# Designing a nanobody against ribosomal protein uL13

Target, large ribosomal subunit protein uL13 from the Parcubacteria group: MNRTPRTRTSASSEAEWHVLNADGRILGRLANEAAQLLLGKHRTDARPHTVCPVYVVVTHTDRVAVTGSKETEKTYYRHTGYPGGLKQRTLAEQRRRDSRRIVLDAVAGMLPKNNLRQLRLGHLKLYRGSEHPHAAQVGTTA

Starting nanobody: QVQLVESGGGLVQAGGSLRLSCAASGSDISLYNNGWYRQAPGKQRELVAAIDSDGDIGYADSVKGRFTLSRDNAKNTVYLQMNSLKPEDTAVYYCNVEGYRDYWGQGTQVTVSS

Predicted complex (target, then binder):
């Protein structure tokens, strides 16, 4: 796996942190890269029944790119858990309200649909812009 | 592990107030729907209040105007402010996160005496 734009430094021998900048990245390709990292596909010690200590920070989710007419045609559904609370919105509307859901749903769709998916998604840290609280874990550029 | 821990329950006189907290770990609750449910003895668990990832909030008719749900994303915590409590509000209160599966806390007892 070749990921030239990400910074990779870690103070922990167990935890592995990656940063992906979504600005200008095609959603499907970005999501697949994040999913493969969360599954530990680059690691020799990954196991299908465990969650790898790999964390993925995705920045600039507001600026993730989509192909074709998906901005206006792709539909997101949201249920509030209360009767009559079903919401429907386009990708463009979802971007305005919370673009993190766009990336979250794409990554979730590329993870195995088992008990571990939610735990793996807990290692996915999503931010609309450049700011995030993980500087110590991801380090600074050497 | 995704874990939810409720607190703030207790015994209170009718007309009184309590504030419930649900602290979450292992998942960013701001990305999902969160809710408070309650279950009285011998009854089914019922939804009391819910907040979605946009921050839109809904309430059961029986608690509208008396209960207020809020979420502190920095603390990964959801709250239920319960005012003007009535004996019929007596129940175990559970917080819930609707991720790609449902997660529940252990519950906190609320007892309202007349």
């Amino acid at each position: 796996m070749n990921r030239t734009p990400r910074t990779r430094t870690s103070a922990s021998s167990e935890a592995e942190w990656h940063v992906l900048n979504a600005d200008g990245r095609i959603l499907g390709r970005l999501a697949n890269e994040a999913a493969q990292l969360l599954l530990g596909k680059h690691r020799t010690d990954a196991r299908p029944h465990t969650v790898c200590p790999v964390y993925v920070v995705v920045t600039h989710t507001d600026r993730v790119a989509v192909t074709g007419s998906k901005e206006t045609e792709k539909t997101y559904y949201r249920h509030t858990g209360y009767p009559g609370g079903l919401k429907q919105r386009t990708l463009a509307e979802q971007r305005r309200r919370d673009s993190r859901r766009i990336v979250l749903d794409a990554v979730a769709g590329m993870l195995p649909k088992n008990n571990l998916r939610q735990l793996r998604l807990g290692h996915l840290k999503l931010y609309r812009g450049s700011e995030h609280p993980h500087a110590a874990q991801v380090g600074t550029t050497a | 592990q995704v874990q939810l821990v409720e607190s703030g329950g207790g015994l209170v006189q009718a007309g009184g107030s309590l504030r419930l907290s649900c602290a979450a770990s292992g998942s960013d609750i701001s990305l999902y729907n969160n809710g408070w449910y309650r279950q009285a003895p011998g009854k089914q668990r019922e939804l009391v209040a819910a907040i979605d990832s946009d921050g839109d909030i809904g309430y059961a008719d029986s608690v509208k105007g008396r209960f207020t749900l809020s979420r502190d994303n920095a603390k990964n915590t959801v709250y239920l402010q319960m005012n003007s409590l009535k004996p019929e509000d007596t129940a175990v209160y559970y917080c819930n996160v609707e991720g790609y599966r449902d997660y529940w806390g252990q519950g906190t007892q609320v007892t309202v005496s007349s």

The site was rich in positive charge. Binder CDR2 aspartates faced target Lys87, Arg89 and Arg97, while CDR1 and CDR3 covered a helical surface including target Leu104, Ala108 and Leu121. A target loop presented Tyr82 to the framework.

All structures and binding effects were computed from modelled interfaces, and none was measured. Numbering is sequential along each chain and follows no antibody scheme. Mutations were made in the template, the best binder so far, initially the starting nanobody.

## p.Tyr59Val

Binder Tyr59, in CDR2, grazed target Tyr82. With valine, the predicted hold on the target was about unchanged, and the template stayed. Val59 made no lasting contact, while binder Asp56 gained a salt bridge to target Arg97. The ring apparently contributed little.

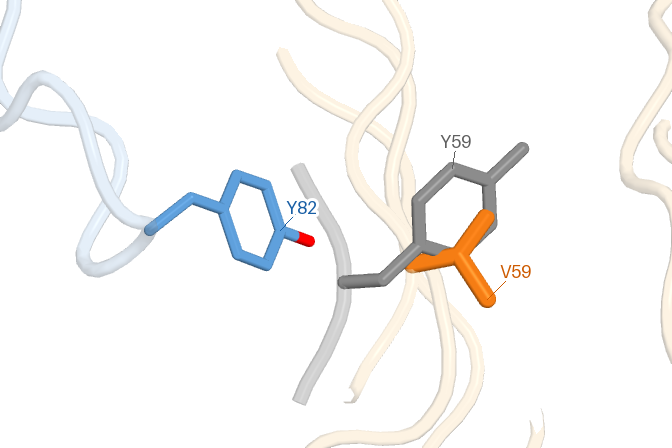
Mutation p.Tyr59Val beside target Tyr82, with the old side chain gray, the new one orange and target residues blue. These views use one predicted model apiece and draw its polar contacts as dashes; the text follows the consensus of the predictions, so the two can differ.

## p.Gly99Arg/p.Tyr100Lys

In CDR3, Gly99 skimmed target Gln118. Binder Tyr100 packed against target Ala108, Arg117 and Leu121, and hydrogen-bonded to Asp105 and, through its backbone, Gln118. Scoring placed the pair far below the template in predicted binding. No reliable pose emerged. Lost aromatic packing or added charge near target arginines could be responsible.

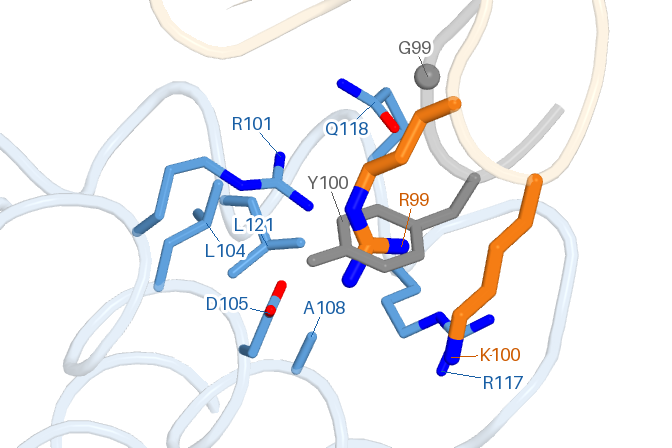
Mutations p.Gly99Arg/p.Tyr100Lys laid onto the earlier pose, near target Asp105, Arg117 and Gln118.

## p.Leu31Arg

Leu31, in CDR1, lay against target Arg100 and Leu104, with a backbone hydrogen bond to target Arg101. Predicted affinity turned out far lower, and the binder could not be placed with confidence. Arginine probably suited neither the nonpolar patch nor its positive surroundings.

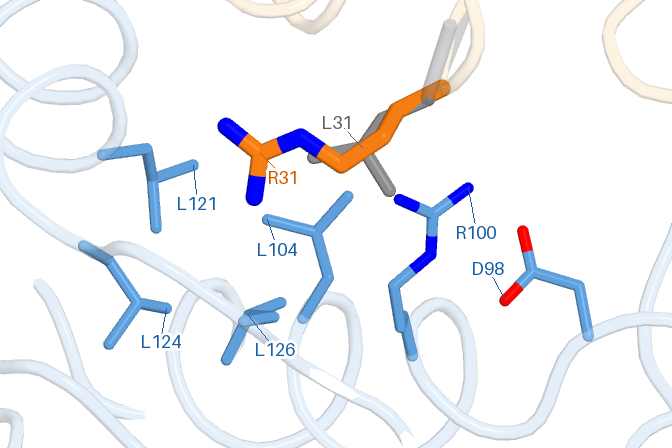
Mutation p.Leu31Arg among target Arg100, Leu104 and Leu126.

## p.Asp56Asn/p.Arg101Tyr

Binder Asp56 formed a salt bridge with target Lys87, and binder Arg101, in CDR3, brushed target Asn115 and Gln118. With both replaced, the modelled hold loosened greatly. The pose was uncertain. Removing an acid from this basic site was a plausible cost, but neither mutation was tested alone.

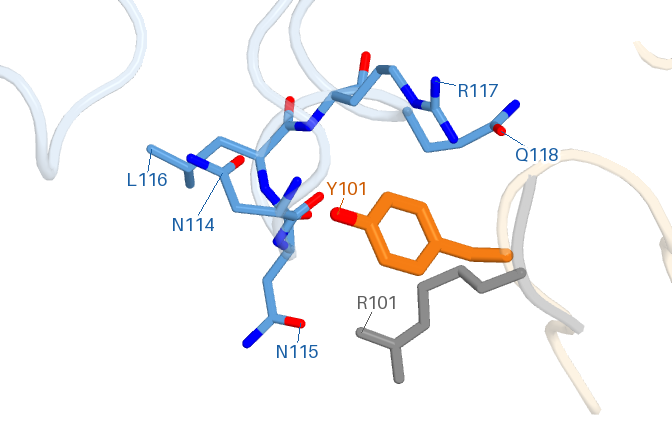
Mutation p.Arg101Tyr laid onto the earlier pose, near target Asn115 and Gln118.

## p.Ser53Gln

Ser53, in CDR2, lightly met target Arg78, Asp98 and Arg101. Computed scoring put the design about level with the template, which was retained. Gln53 still made only glancing contacts, now including target Tyr77. Binder Asp52 and Asp56 lost their bridges to target Lys87, perhaps offset by a new one from Asp56 to target Arg78.

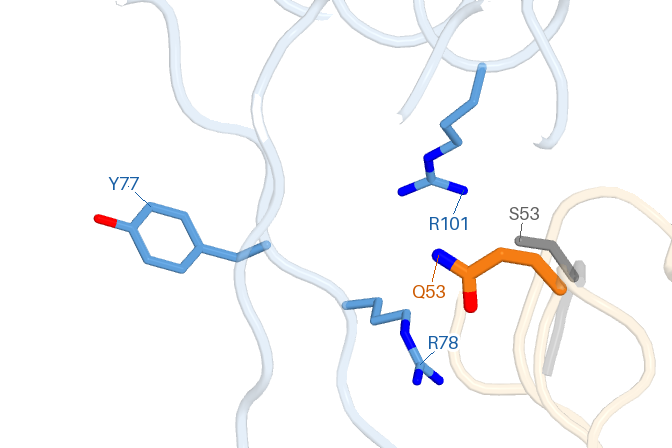
Mutation p.Ser53Gln with target Tyr77, Arg78 and Arg101.

## p.Ser27Tyr/p.Tyr100His

Ser27, in CDR1, hydrogen-bonded to target Gln118, and binder Tyr100 spanned the helical surface to target Asp105. Predicted affinity came out lower, with no dependable pose. Histidine may have been too short to replace tyrosine, or the new ring at 27 too bulky.

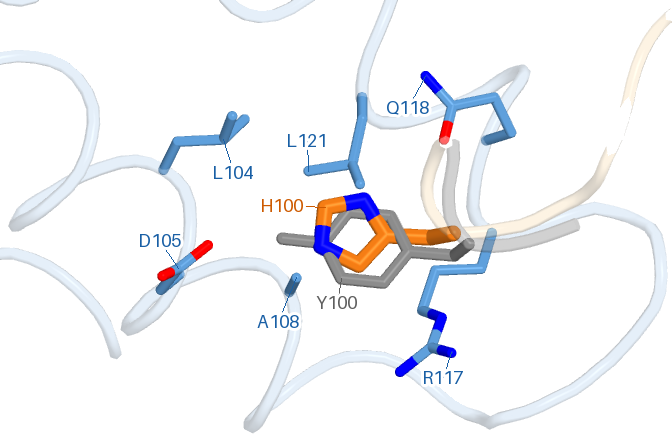
Mutation p.Tyr100His near target Asp105, Ala108 and Leu121.

## p.Asp56Glu

Binder Asp56 paired with target Lys87. With glutamate, the expected hold was much the same, so the template stood. The longer acid kept that bridge, although binder Asp52 lost its own to the same lysine. Either length of acid seemed acceptable.

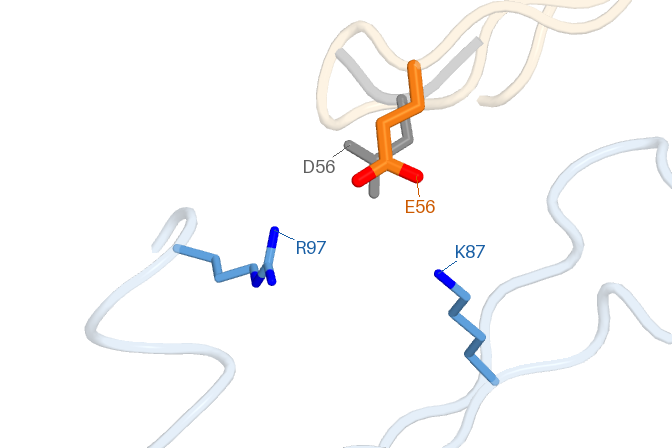
Mutation p.Asp56Glu with target Lys87 and Arg97.

## p.Leu31Trp/p.Ser53Thr

Binder Leu31 rested on target Arg100 and Leu104, while binder Ser53 made only marginal contacts. Scoring predicted binding about level with the template, and neither mutation was kept. Trp31 extended its packing to target Arg101 and Leu126, and Thr53 hydrogen-bonded to target Arg78. However, binder Asp28 and Ser30 lost their polar links to target Arg100, so gains and losses may have cancelled.

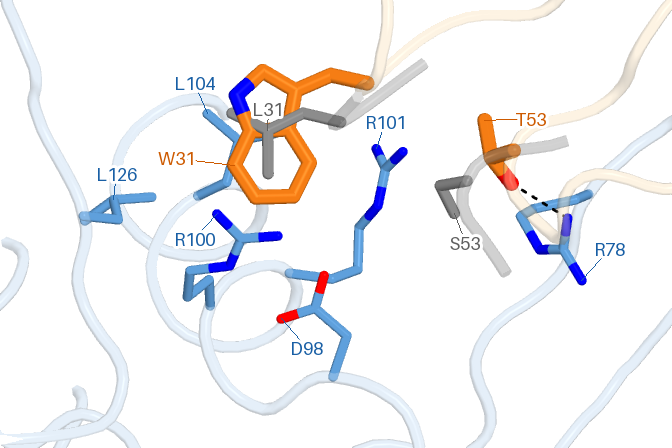
Mutations p.Leu31Trp/p.Ser53Thr with target Arg78, Arg100, Leu104 and Leu126.

## p.Asp54Gln

Asp54, in CDR2, formed salt bridges with target Arg89 and Arg97. Computed affinity turned out lower, and the pose was unresolved. A neutral amide cannot form salt bridges, which likely explained the loss.

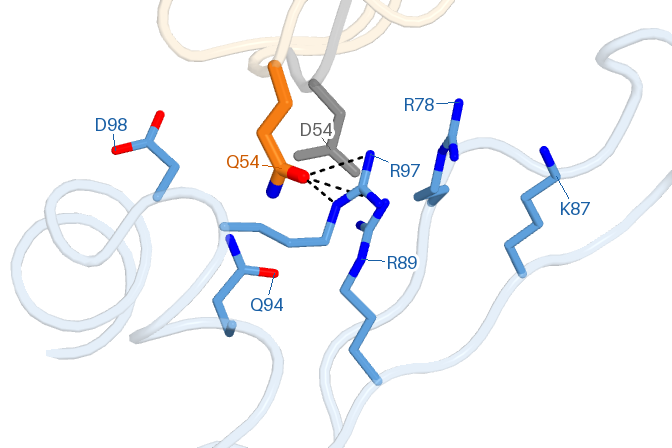
Mutation p.Asp54Gln among target Arg78, Lys87, Arg89 and Arg97.

## p.Leu31Tyr/p.Tyr32Val

Both CDR1 residues contacted target Leu104, and Tyr32 also hydrogen-bonded to target Gln118. With this pair, the predicted hold loosened sharply. No trustworthy pose was found. Since position 31 had accommodated tryptophan, losing Tyr32 was a reasonable suspect, though an unproven one.

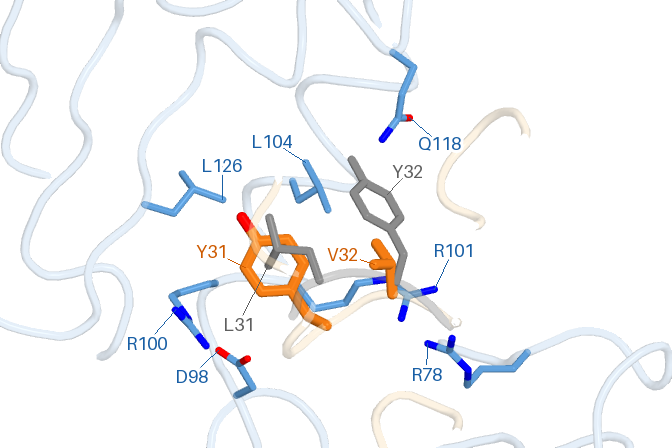
Mutations p.Leu31Tyr/p.Tyr32Val near target Arg100, Leu104 and Gln118.

## p.Leu31Arg/p.Tyr100Arg

Binder Leu31 and Tyr100 covered target Leu104 and Leu121, respectively. Scoring of the model placed it far below the template, without a settled pose. The arginine at 31 had been very costly alone, so the share of the second arginine was unclear.

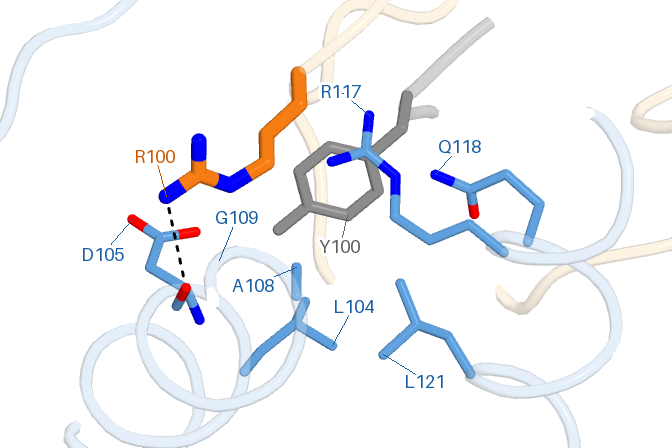
Mutation p.Tyr100Arg near target Leu104, Asp105 and Arg117.

## p.Asp54Glu

Binder Asp54 bridged target Arg89 and Arg97. Predicted affinity was essentially unchanged, as was the template. Glu54 paired with target Arg78 and Arg89 and leaned on Arg97, though other binder acids lost salt bridges. Set beside the similarly sized glutamine, this suggested that charge mattered more than length.

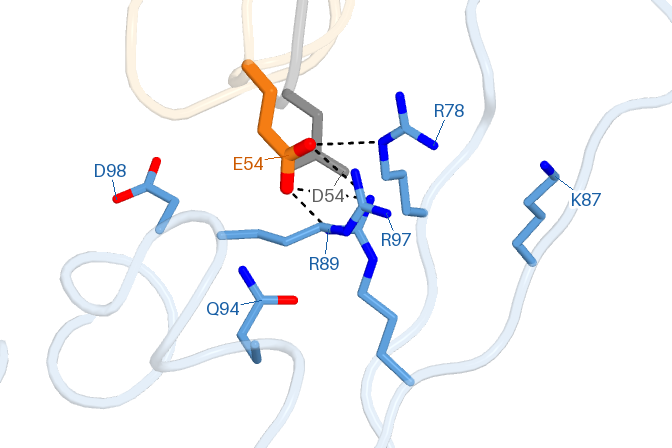
Mutation p.Asp54Glu among target Arg78, Arg89 and Arg97.

## p.Ser27Thr

Binder Ser27 hydrogen-bonded to target Gln118. With threonine, the modelled hold tightened, and this design became the template. The bond persisted, the backbone of binder Gly58 gained one to target Tyr82, and binder Asp52 lost its bridge to target Lys87. These contacts did not clearly explain the gain.

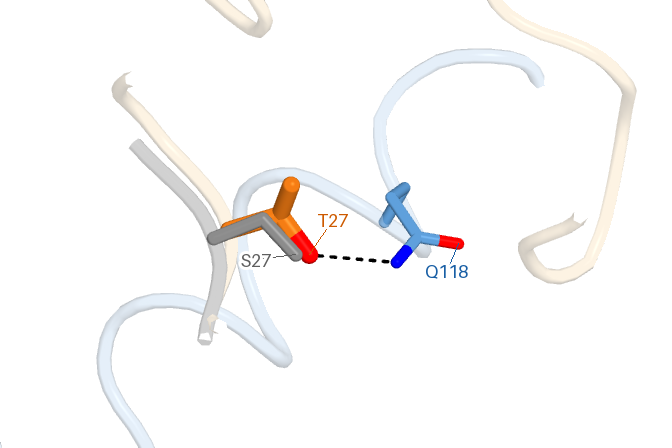
Mutation p.Ser27Thr beside target Gln118.

## p.Ser30Lys/p.Tyr100Arg

In this template, CDR1 Ser30 only grazed target Arg100, while binder Tyr100 kept its helical packing and its bond to target Asp105. Scoring put predicted binding far below the template. The placement was unreliable, and again the likely causes were added positive charge, the missing ring or both.

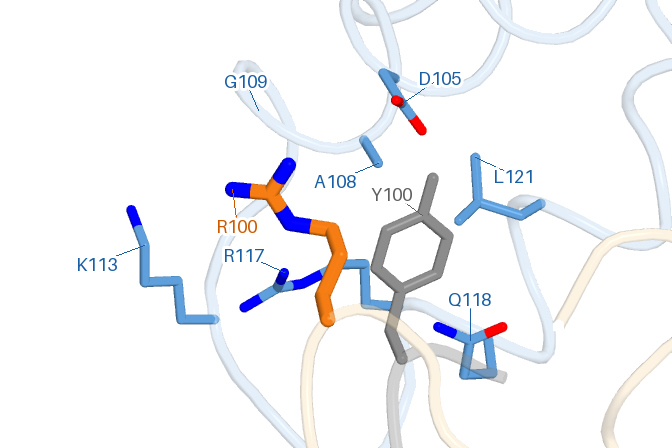
Mutation p.Tyr100Arg near target Asp105, Lys113 and Arg117.

## p.Gly26Arg/p.Ala50Leu

CDR1 Gly26 scarcely reached target Gln118 and Gly122, and CDR2 Ala50 brushed target Thr80 and Tyr82. Predicted affinity turned out higher, and both mutations entered the template. Arg26 lay against target Leu119, a contact binder Val2 lost, and Leu50 packed against target Thr80 and Tyr82. Either larger side chain may have helped by filling unused space.

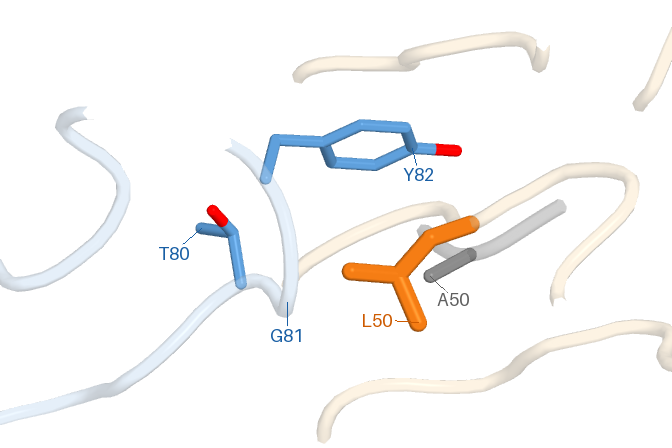
Mutation p.Ala50Leu with target Thr80, Gly81 and Tyr82.

## p.Gly58Trp/p.Glu98His

The backbone of CDR2 Gly58 hydrogen-bonded to target Tyr82, and CDR3 Glu98 skimmed target His79. With both mutations, the predicted hold tightened, and they were carried forward. Trp58 packed against target Tyr82 and Pro83, whereas His98 had no stable partner. Binder Asn33 gained contacts with target Thr80, and binder Asp54 a bridge to target Lys87. Tryptophan covering the loop's rings was a plausible cause, though it was not isolated.

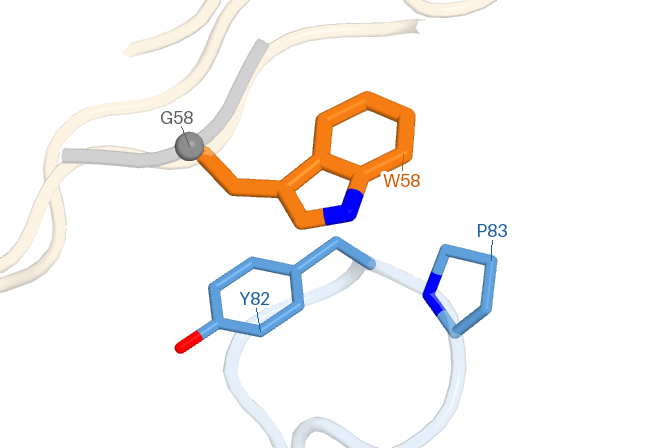
Mutation p.Gly58Trp with target Tyr82 and Pro83.

## p.Asp102Asn

Asp102, in CDR3, had no persistent target contact. Computed scoring left the design about level with the template, and it was not adopted. Asn102 found no partner either, while binder Asp52 lost a bridge to target Arg78. A charge outside the interface apparently mattered little.

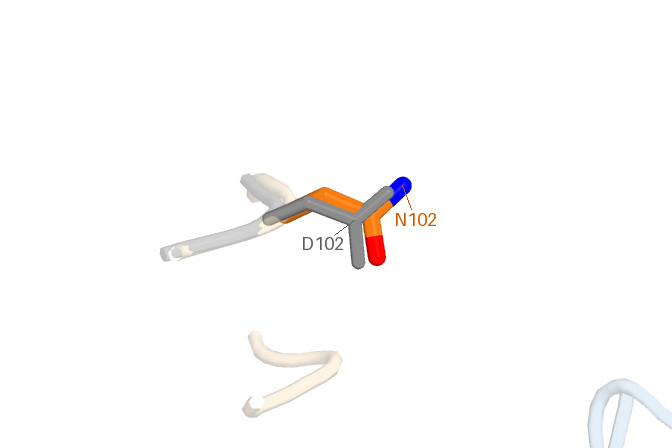
Mutation p.Asp102Asn, with no target residue near enough to draw.

## p.Tyr32Gln/p.Tyr100Trp

Binder Tyr32 contacted target Leu104 and Gln118, and binder Tyr100 combined packing with its bond to target Asp105. Predicted affinity turned out far lower. Gln32 only brushed target Arg101 and Gln118, while Trp100 kept the packing but lost the Asp105 bond. Losing the specific contacts of either tyrosine could account for the drop.

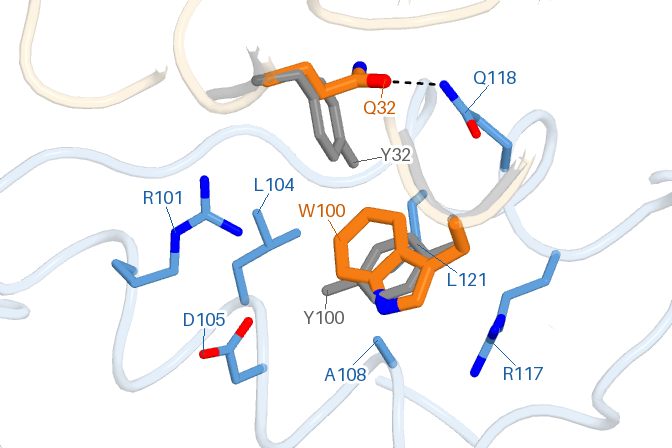
Mutations p.Tyr32Gln/p.Tyr100Trp near target Leu104, Asp105 and Gln118.

## The best design and what the target wants

The best design carried p.Gly26Arg/p.Ser27Thr/p.Ala50Leu/p.Gly58Trp/p.Glu98His. Its predicted binding was far better than that of the starting nanobody, and its interface was modelled with moderate confidence.

Final sequence: QVQLVESGGGLVQAGGSLRLSCAASRTDISLYNNGWYRQAPGKQRELVALIDSDGDIWYADSVKGRFTLSRDNAKNTVYLQMNSLKPEDTAVYYCNVHGYRDYWGQGTQVTVSS

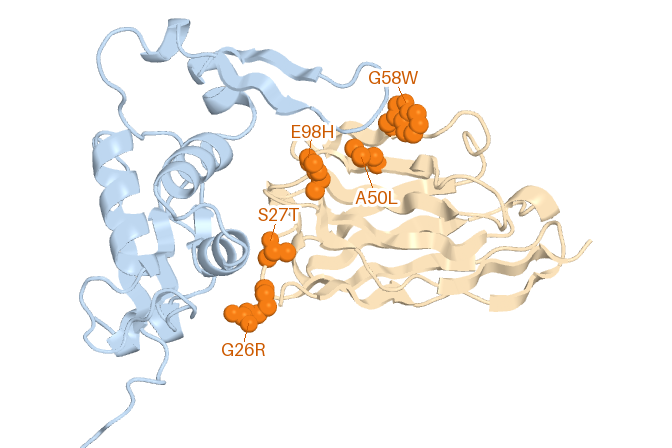
The final complex, with the target pale blue, the binder pale orange and the mutated side chains as orange spheres.

On the helical surface, the predictions favored a hydrophobic residue at binder position 31, tyrosines at 32 and 100, and threonine at 27 facing target Gln118. Against the basic cluster of target Arg78, Lys87, Arg89 and Arg97, they favored CDR2 acids, most clearly at 54 and probably at 56, with aspartate or glutamate serving.

Around target Tyr82, they favored designs with bulky nonpolar residues at binder positions 50 and 58, although each arrived with a second mutation.

They disfavored neutralizing binder Asp54 and putting positive charge at 31, yet accepted arginine at 26 beside target Leu119. Every design replacing binder Tyr100 was also predicted to bind worse, though that position was never changed alone.